# Swapping side chains on a nanobody against an Acetobacter DUF937 protein

The target is a DUF937 domain-containing protein from Acetobacter, possibly a single domain of it.

Target sequence: MSEFFQNILGKVGSVLGVDAQNAIQQQVQTWLQPQNVQALLDKADQAGLGDKVRSWVSQSGNLPVTPDEIHDILGSGAVHDLVERTGLPADSVLSALAHFLPAAVNAKTPDGVLPATPEKSA

Starting nanobody, numbered sequentially: QVQLVESGGGLAKPGGSLRLSCVATGTFSNYNGMGWYRQAPGKDRELVAEIYRNGIPYYADSVKGRFTISRDDAKNAVYLQMSDLKSEDTAVYYCNIEVPGDPSSPFDSDKYWGQGTRVTVSS

Modelled complex:
């Protein structure tokens, strides 16, 4: 169990219940597995937000993201999965993800490098 | 295949109201959500509102407090009650249903669209 994810969820978890925290953590861990990371970057580039997502990998600061921008990056299907699993208002899910996703990506890339995938970029 | 038929668009004055309707027909076993997108001339299609399968709605900031999405499961219909209309709301409004795609990808889904209904808000 990742202490980094628990610490991030702890700060947002004062607004969310434990079951919702676990669902968000599990979903974000899935999105950040090597086989899925390139698809996330592709979605961010399609939304015009690729520079923000790439900043989360860097060892400098993370560029902030809004709930609407998170929705643009993830798309309705990914947001629906969390809304359905948590039963929370969509605004609450998206606000939590606006804090969680940048921090989770940064924590999973301590060397400033995304996990390698078997497919080339571009 | 899912087919979507929109109605209720038209001309409104600023501050006025319109109610959009969309009926979904065809075969699908599950869906992520139903909702409305809009596209103004020269702009990309943008999400306006959606209602997820569990009944939870989402609204874009530009329409919060003015628009209400609702669903009638017996008719497979989704509605958008638009109030306090502004000239910025002028667009073609598209009904949308999103269904899960390939389960091996967490971001994969299929979107089905209606042909659109035009809303014009002008004085």
């Amino acid at each position: 169990m990742s202490e980094f994810f628990q610490n991030i969820l702890g700060k947002v978890g004062s607004v969310l219940g434990v079951d919702a925290q676990n669902a968000i953590q599990q979903q974000v861990q899935t999105w950040l597995q090597p086989q899925n990371v390139q698809a996330l970057l592709d979605k961010a580039d399609q939304a015009g937000l690729g520079d923000k997502v790439r900043s989360w990998v860097s060892q400098s600061g993370n560029l902030p993201v809004t709930p609407d921008e998170i929705h643009d990056i993830l798309g309705s299907g990914a947001v629906h999965d969390l809304v359905e699993r948590t039963g929370l208002p969509a605004d609450s899910v998206l606000s939590a993800l606006a804090h969680f996703l940048p921090a989770a990506v940064n924590a999973k890339t301590p060397d400033g490098v995304l996990p390698a995938t078997p497919e080339k970029s571009a | 295949q899912v087919q979507l038929v929109e109605s209720g668009g038209g001309l409104a004055k600023p501050g006025g109201s319109l109610r959009l309707s969309c009926v979904a027909t065809g075969t699908f076993s599950n869906y992520n959500g139903m909702g409305w997108y809009r596209q103004a001339p020269g702009k990309d299609r943008e999400l306006v509102a959606e209602i997820y399968r569990n009944g939870i709605p989402y609204y874009a900031d530009s329409v919060k407090g003015r628009f209400t999405i609702s669903r009638d499961d017996a008719k497979n219909a989704v509605y958008l009650q638009m109030s306090d209309l502004k000239s910025e709301d002028t667009a073609v409004y598209y009904c949308n249903i999103e269904v899960p795609g390939d389960p091996s990808s967490p971001f994969d889904s299929d979107k089905y669209w209606g042909q659109g209904t035009r809303v014009t808000v002008s004085s």

All structures and outcomes here are computed predictions, untested by experiment.

## 1. N32S, I56F and E98W

In the starting binder, N32 in CDR1 rests on the target's G77 and H80, and I56 in CDR2 lies against V83, G87, L88 and P89. E98 in CDR3 touches the target's S76 and hydrogen-bonds to the G77 backbone.

The triple-swap form of the binder is predicted to grip the target about as tightly, so the starting design remains the incumbent, the best so far. S32 gains a backbone hydrogen bond with H80, F56 keeps only L88 and P89, and W98 keeps only S76. Gains and losses may cancel.

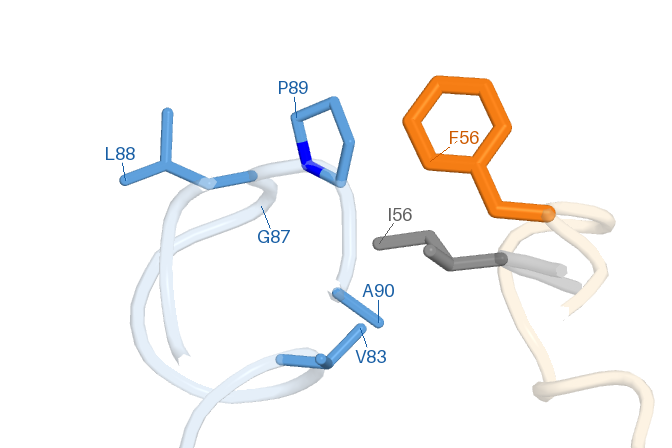
I56F beside the target's V83, G87, L88 and P89, with the old side chain gray, the new one orange and target residues blue. Only one of the repeated predictions is pictured each time, with dashes for its possible hydrogen bonds; the discussion ignores those that don't recur across predictions.

## 2. E98D

This swap shortens the binder's acidic side chain that reaches the target's S76 and G77.

The predicted call on E98D: better, and it becomes the incumbent. D98 still touches S76 but loses the hydrogen bond to G77, so the contacts do not explain the gain. Perhaps the shorter, less flexible acid is easier to accommodate.

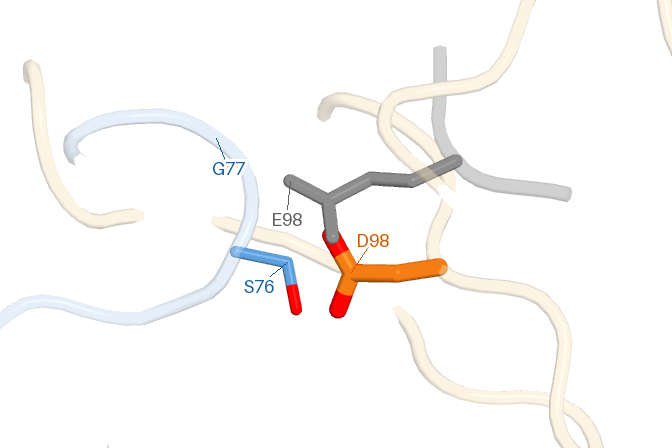
E98D with the target's S76 and G77.

## 3. R53G and F107K

The binder's R53 in CDR2 only grazes the target's H80. F107 in CDR3 nestles among the target's W31, A39, L40, K43 and L74.

On a quick pass, the pair seems to hurt predicted binding badly, and no reliable binding position emerges. Lysine would bring a charge into a largely hydrophobic patch, beside the like-charged K43. That makes F107K a plausible cause, although glycine could also loosen CDR2.

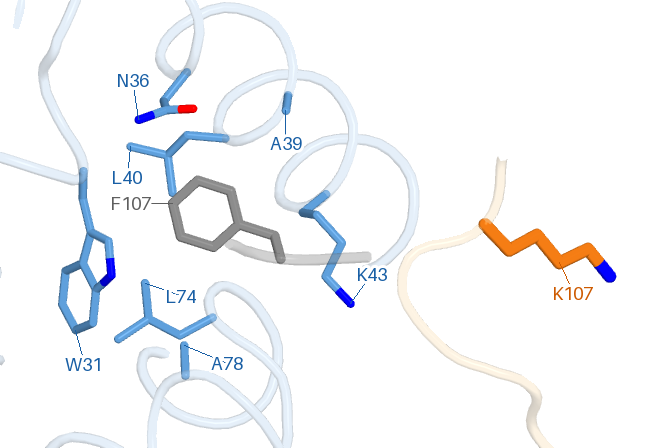
F107K laid onto the earlier design's pose, near the target's W31, L40, K43 and L74.

## 4. N32D

In the incumbent, the binder's N32 sits against the target's S76 and G77. Aspartate has almost the same shape but is negatively charged.

After N32D, the binder is expected to bind more loosely. D32 touches the same residues, while the binder's Y58 settles against the target's D68 and D98 gains a hydrogen bond to S76. These contacts show no obvious penalty. One possibility is repulsion from the binder's own D98, which also touches S76.

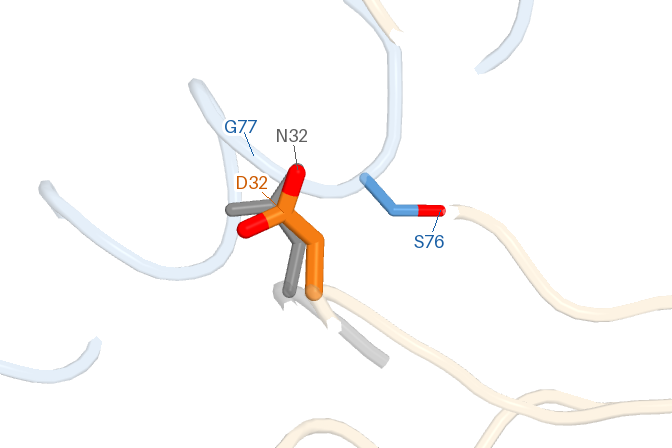
N32D with the target's S76 and G77.

## 5. Y58R and K111D

The binder's Y58 in CDR2 hydrogen-bonds to the target's D68 and covers H71, A90, D91 and L94. K111 in CDR3 just brushes S76.

This form of the binder is predicted to grip the target far less tightly, even though R58 makes salt bridges with D68 and D91. The binder's D98 regains the bond to G77, but framework residue L47 leaves H71 and D111 has no lasting contact. The salt bridges may not repay placing a charge beside L94, or the charge reversal at 111 may be responsible.

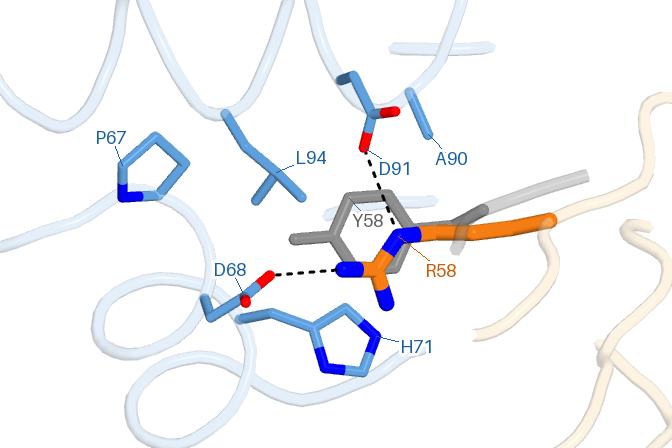
Y58R among the target's D68, H71, A90, D91 and L94.

## 6. D98Q and F107V

Both swaps fall in CDR3, where D98 touches the target's S76 and F107 spans the patch formed by W31, A39, L40, K43 and L74.

The computed call on this pair: much worse, with no dependable placement on the target. Valine is hydrophobic but probably too short to replace the ring. Glutamine also removes the charge at 98, and the two effects cannot be separated.

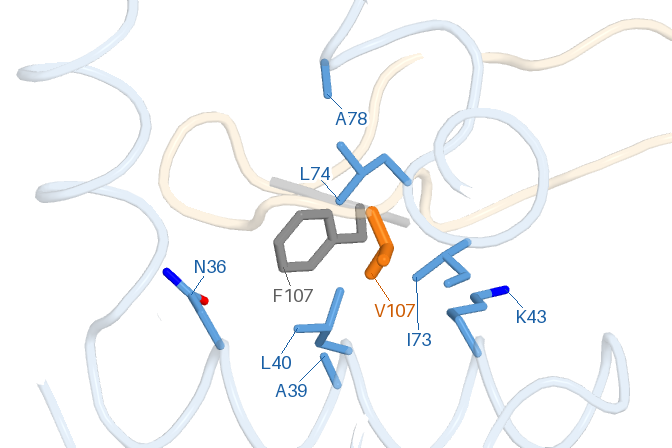
F107V near the target's A39, L40, K43 and L74.

## 7. R53S, Y58L and S104N

The binder's R53 skims the target's H80, while Y58 bonds to D68 and lies over H71, A90, D91 and L94. S104 in CDR3 has no persistent partner.

A quick pass suggests these swaps help predicted binding, and all three pass into the incumbent. S53 hydrogen-bonds to H80, L58 gives up D68 but keeps the other contacts, and N104 stays clear of the target. A small polar group may suit H80, and leucine may suit A90 and L94, but no swap can take sole credit.

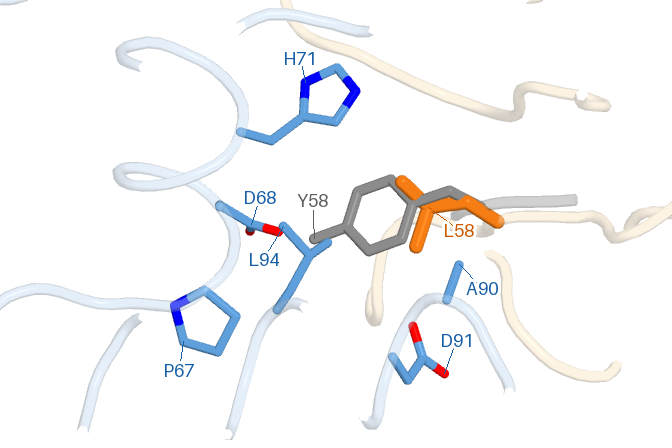
Y58L among the target's D68, H71, A90, D91 and L94.

## 8. Y52T and F107E

Two binder rings are replaced: Y52 in CDR2, which lies along the target's S76, V79 and H80, and F107, in the patch around W31 and L40.

After these swaps, the binder is expected to bind far more loosely, and its position becomes uncertain. Glutamate could in principle pair with the target's K43, but that would probably not make up for the hydrophobic surface lost at both sites.

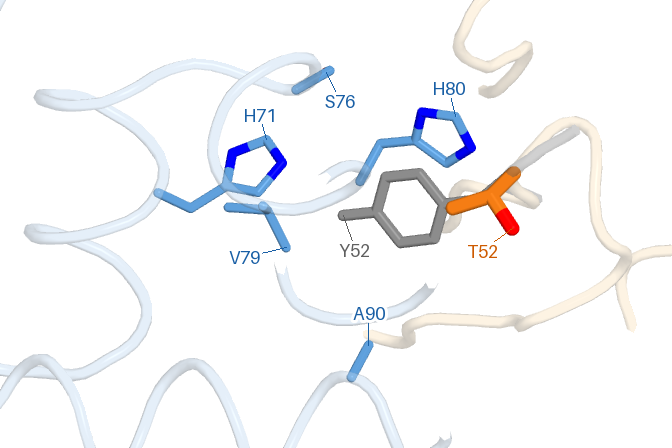
Y52T laid onto the earlier design's pose, near the target's S76, V79 and H80.

## 9. Y31M, Y52I and L58K

The binder's Y31 in CDR1 makes no steady contact. Y52 rests on the target's S76, V79 and H80, and L58 on H71, A90, D91 and L94.

This form is predicted to grip the target much less tightly, and it shifts position. I52 trades H80 for H71, K58 touches only D68, and M31 remains unengaged. The binder's S53 and D98 gain contacts, but L47 leaves H71 and E50 loses its hydrogen bonds to H71 and S76. Changing both CDR2 contacts probably unseats this side of the interface.

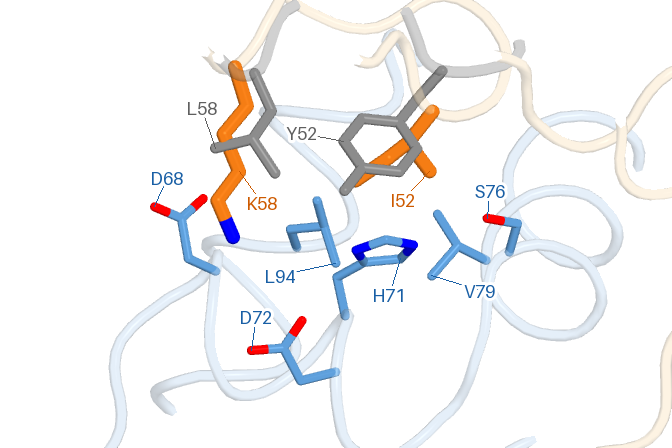
Y52I and L58K near the target's D68, H71, S76 and V79, with the old binder laid onto the new pose.

## 10. S53T, Y59L and F107V

The binder's S53 hydrogen-bonds to the target's H80, Y59 in CDR2 grazes D91, and F107 fills the patch around W31 and L40.

The predicted call on this trio: worse. T53 keeps its bond and the binder's N32 adds another to H80, but L59 loses touch and V107 only skims K43, L74 and A78. The binder's Y52 also slips off S76, and P106 off N36. As in mutant 6, valine looks too small for the site.

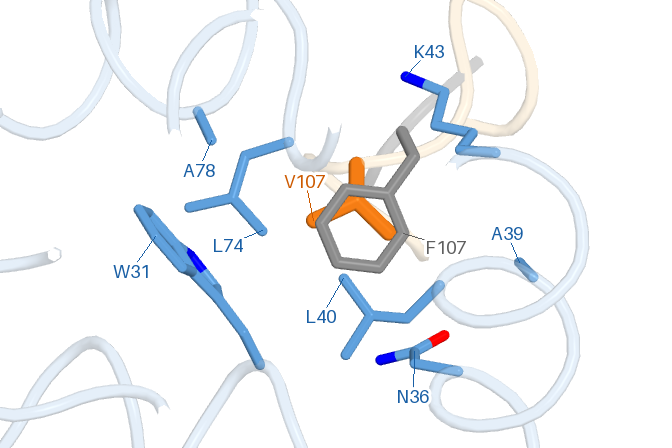
F107V with the target's W31, L40, K43, L74 and A78.

## 11. N32L

The binder's N32 now touches the target's S76, G77 and H80. Leucine is similar in size but nonpolar.

On a quick pass, N32L seems to hurt predicted binding severely. L32 keeps only G77, and a new hydrogen bond from the binder's D98 to S76 does not compensate. Taken with N32D and the apparently tolerated N32S, this suggests the site prefers an uncharged polar residue.

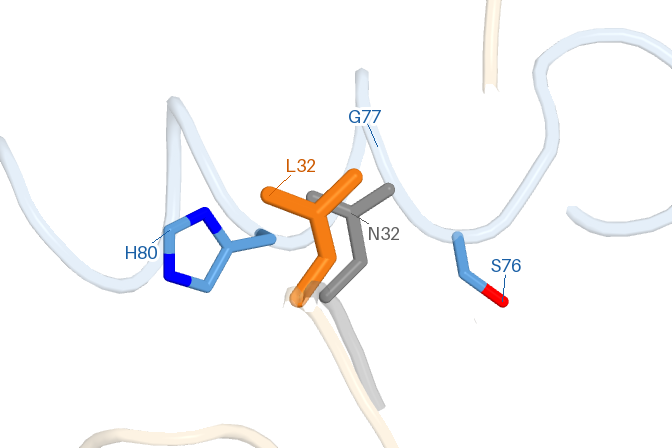
N32L with the target's S76, G77 and H80.

## 12. P57T and S105N

The binder's P57 in CDR2 lightly touches the target's A90, and S105 in CDR3 has no regular contact.

After these swaps, the binder is expected to bind more loosely. T57 still grazes A90, and N105 hydrogen-bonds to the target's N36. However, the binder's P106 leaves N36, and F107 gains it while losing A39 and K43. The ring's altered seating may cost more than the bond returns, or CDR2 may miss proline's rigidity.

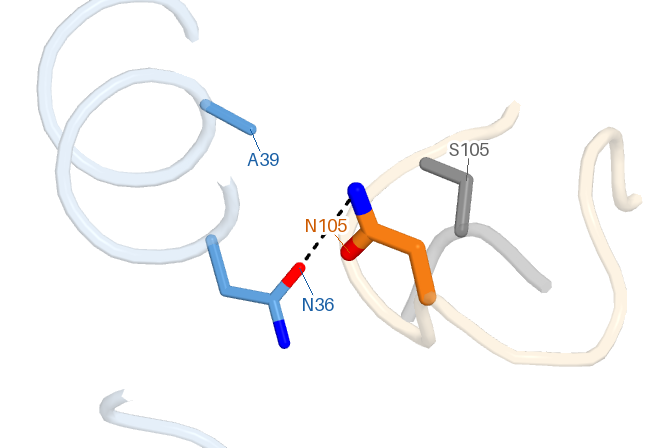
S105N with the target's N36 and A39.

## 13. L58P

This swap replaces the binder's leucine over the target's H71, A90, D91 and L94.

The L58P form is predicted to grip the target far less tightly, with no convincing bound arrangement. Proline has less reach, lacks a backbone NH and restricts the chain's geometry, so it may both remove contacts and distort CDR2.

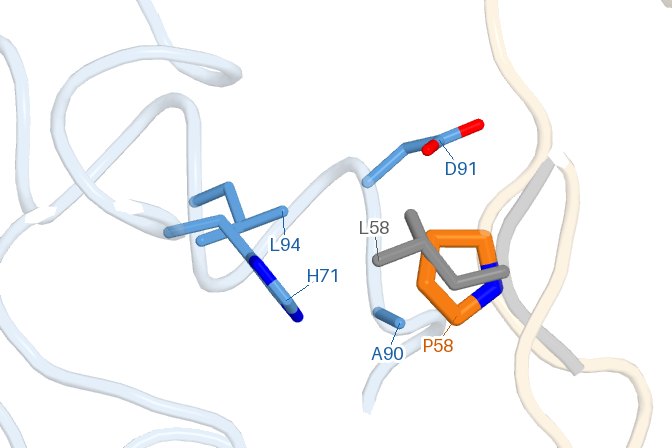
L58P laid onto the earlier design's pose, near the target's H71, A90, D91 and L94.

## 14. I56V and F107W

The binder's I56 now touches only the target's V83. F107 meets W31, A39, L40, K43 and L74.

The computed call on this pair: better, and both swaps join the incumbent. V56 keeps V83, W107 keeps all the old ring's partners and adds N36, and the binder's N32 gains a hydrogen bond to H80. The larger ring probably fills the patch more completely, although V56 may contribute too.

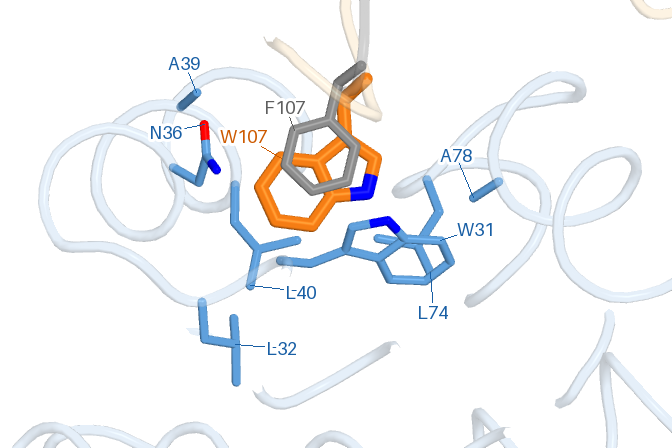
F107W among the target's W31, N36, A39, L40 and L74.

## 15. G33A and S105N

The binder's G33 in CDR1 has no stable contact, and S105 now brushes the target's N36.

A quick pass suggests the pair helps predicted binding, and both are carried forward. A33 only grazes S76, and N105 grazes N36 and A39, which explains little. Alanine may steady the backbone. S105N also appeared in the weaker mutant 12, so either its effect depends on context or its partner swaps decide the outcomes.

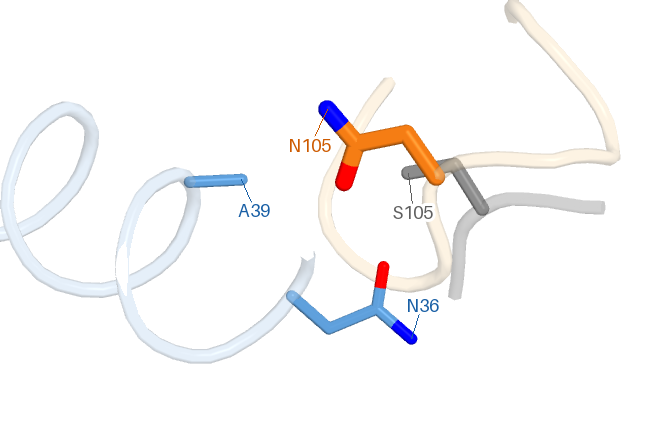
S105N beside the target's N36 and A39.

## 16. Y52R and Y59Q

The binder's Y52 lies across the target's S76, V79, H80 and A90, while Y59 makes only glancing contact with D91.

After these swaps, the binder is expected to bind far more loosely, and it cannot be placed with confidence. A flexible, charged arginine is probably a poor substitute for a flat ring against V79 and A90, though Y59Q may share the blame.

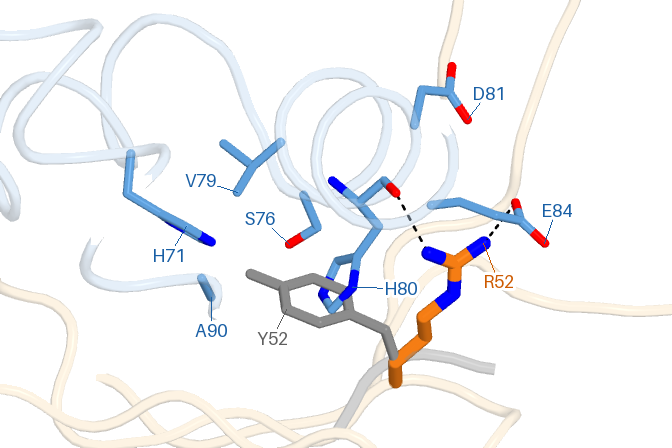
Y52R near the target's S76, V79, H80 and A90.

## 17. L58I and D98A

The binder's L58 now rests on the target's A90 and L94, and D98 on S76.

This form is predicted to grip the target much less tightly, and no trustworthy complex emerges. Isoleucine branches closer to the backbone than leucine, while alanine removes the polar group beside S76. Either change could matter.

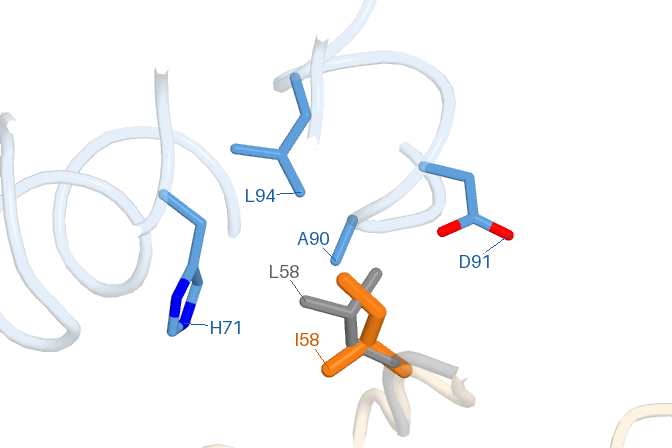
L58I near the target's H71, A90, D91 and L94.

## 18. Y52F and L58I

The binder's Y52, which touches the target's S76, V79, H80 and A90, loses its hydroxyl. L58, over A90 and L94, again becomes isoleucine.

The predicted call on this pair: worse. F52 trades A90 for V83, I58 keeps both contacts, and the binder's N32 loses its hydrogen bond to H80. Small changes of shape may be enough to disturb the fit. Because the binder stays in place with I58 here, D98A probably contributed to the larger loss in mutant 17.

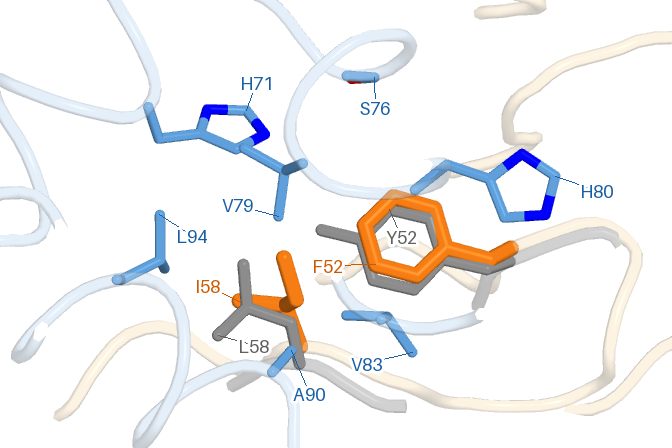
Y52F and L58I with the target's S76, V79, H80, V83, A90 and L94.

## What this target wants from a binder

The best design is mutant 15, which carries G33A, R53S, I56V, Y58L, E98D, S104N, S105N and F107W. It is predicted to bind far better than the starting nanobody, and its interface is modelled with confidence.

Final sequence: QVQLVESGGGLAKPGGSLRLSCVATGTFSNYNAMGWYRQAPGKDRELVAEIYSNGVPLYADSVKGRFTISRDDAKNAVYLQMSDLKSEDTAVYYCNIDVPGDPNNPWDSDKYWGQGTRVTVSS

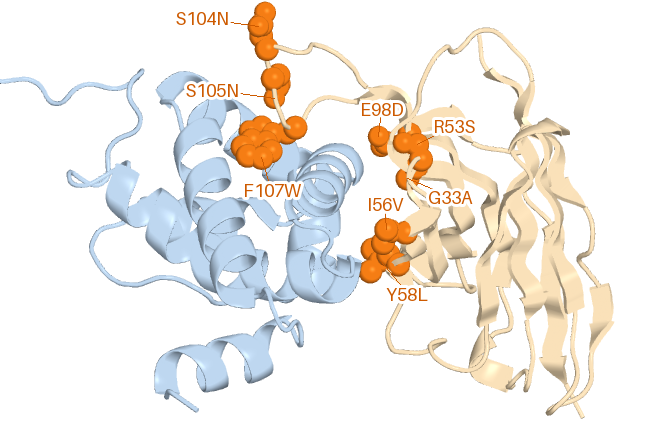
The whole final complex, with the target pale blue, the binder pale orange and side chains that differ from the start as orange spheres.

The predictions favor a large aromatic residue at binder position 107. Tryptophan covers the target's helical patch of W31, N36, A39, L40, K43, L74 and A78 and hydrogen-bonds to the N36 backbone, with the binder's P106 alongside. Every mutant with valine or a charge here fares worse, though each carries other swaps.

Along the target's helix from S76 to E84, the predictions favor tyrosine at binder position 52, surrounded by compact polar residues: N32 and S53 bonding to H80, and D98 against S76. Position 32 appears to need polarity without charge. The binder's V56 and N54 extend this contact to V83 and E84.

Over the target's A90 and L94, they favor leucine at binder position 58. Nearby, the binder's L47 rests on H71, E50 hydrogen-bonds to H71 and S76, and K64 forms a salt bridge with D91, although these three positions were never varied.

The predictions argue against leucine or aspartate at 32 and proline at 58. Less directly, they discourage removing the ring at 52 or putting a positive charge at 58. Well-fitted hydrophobic and aromatic side chains seem to matter more to them than an extra salt bridge.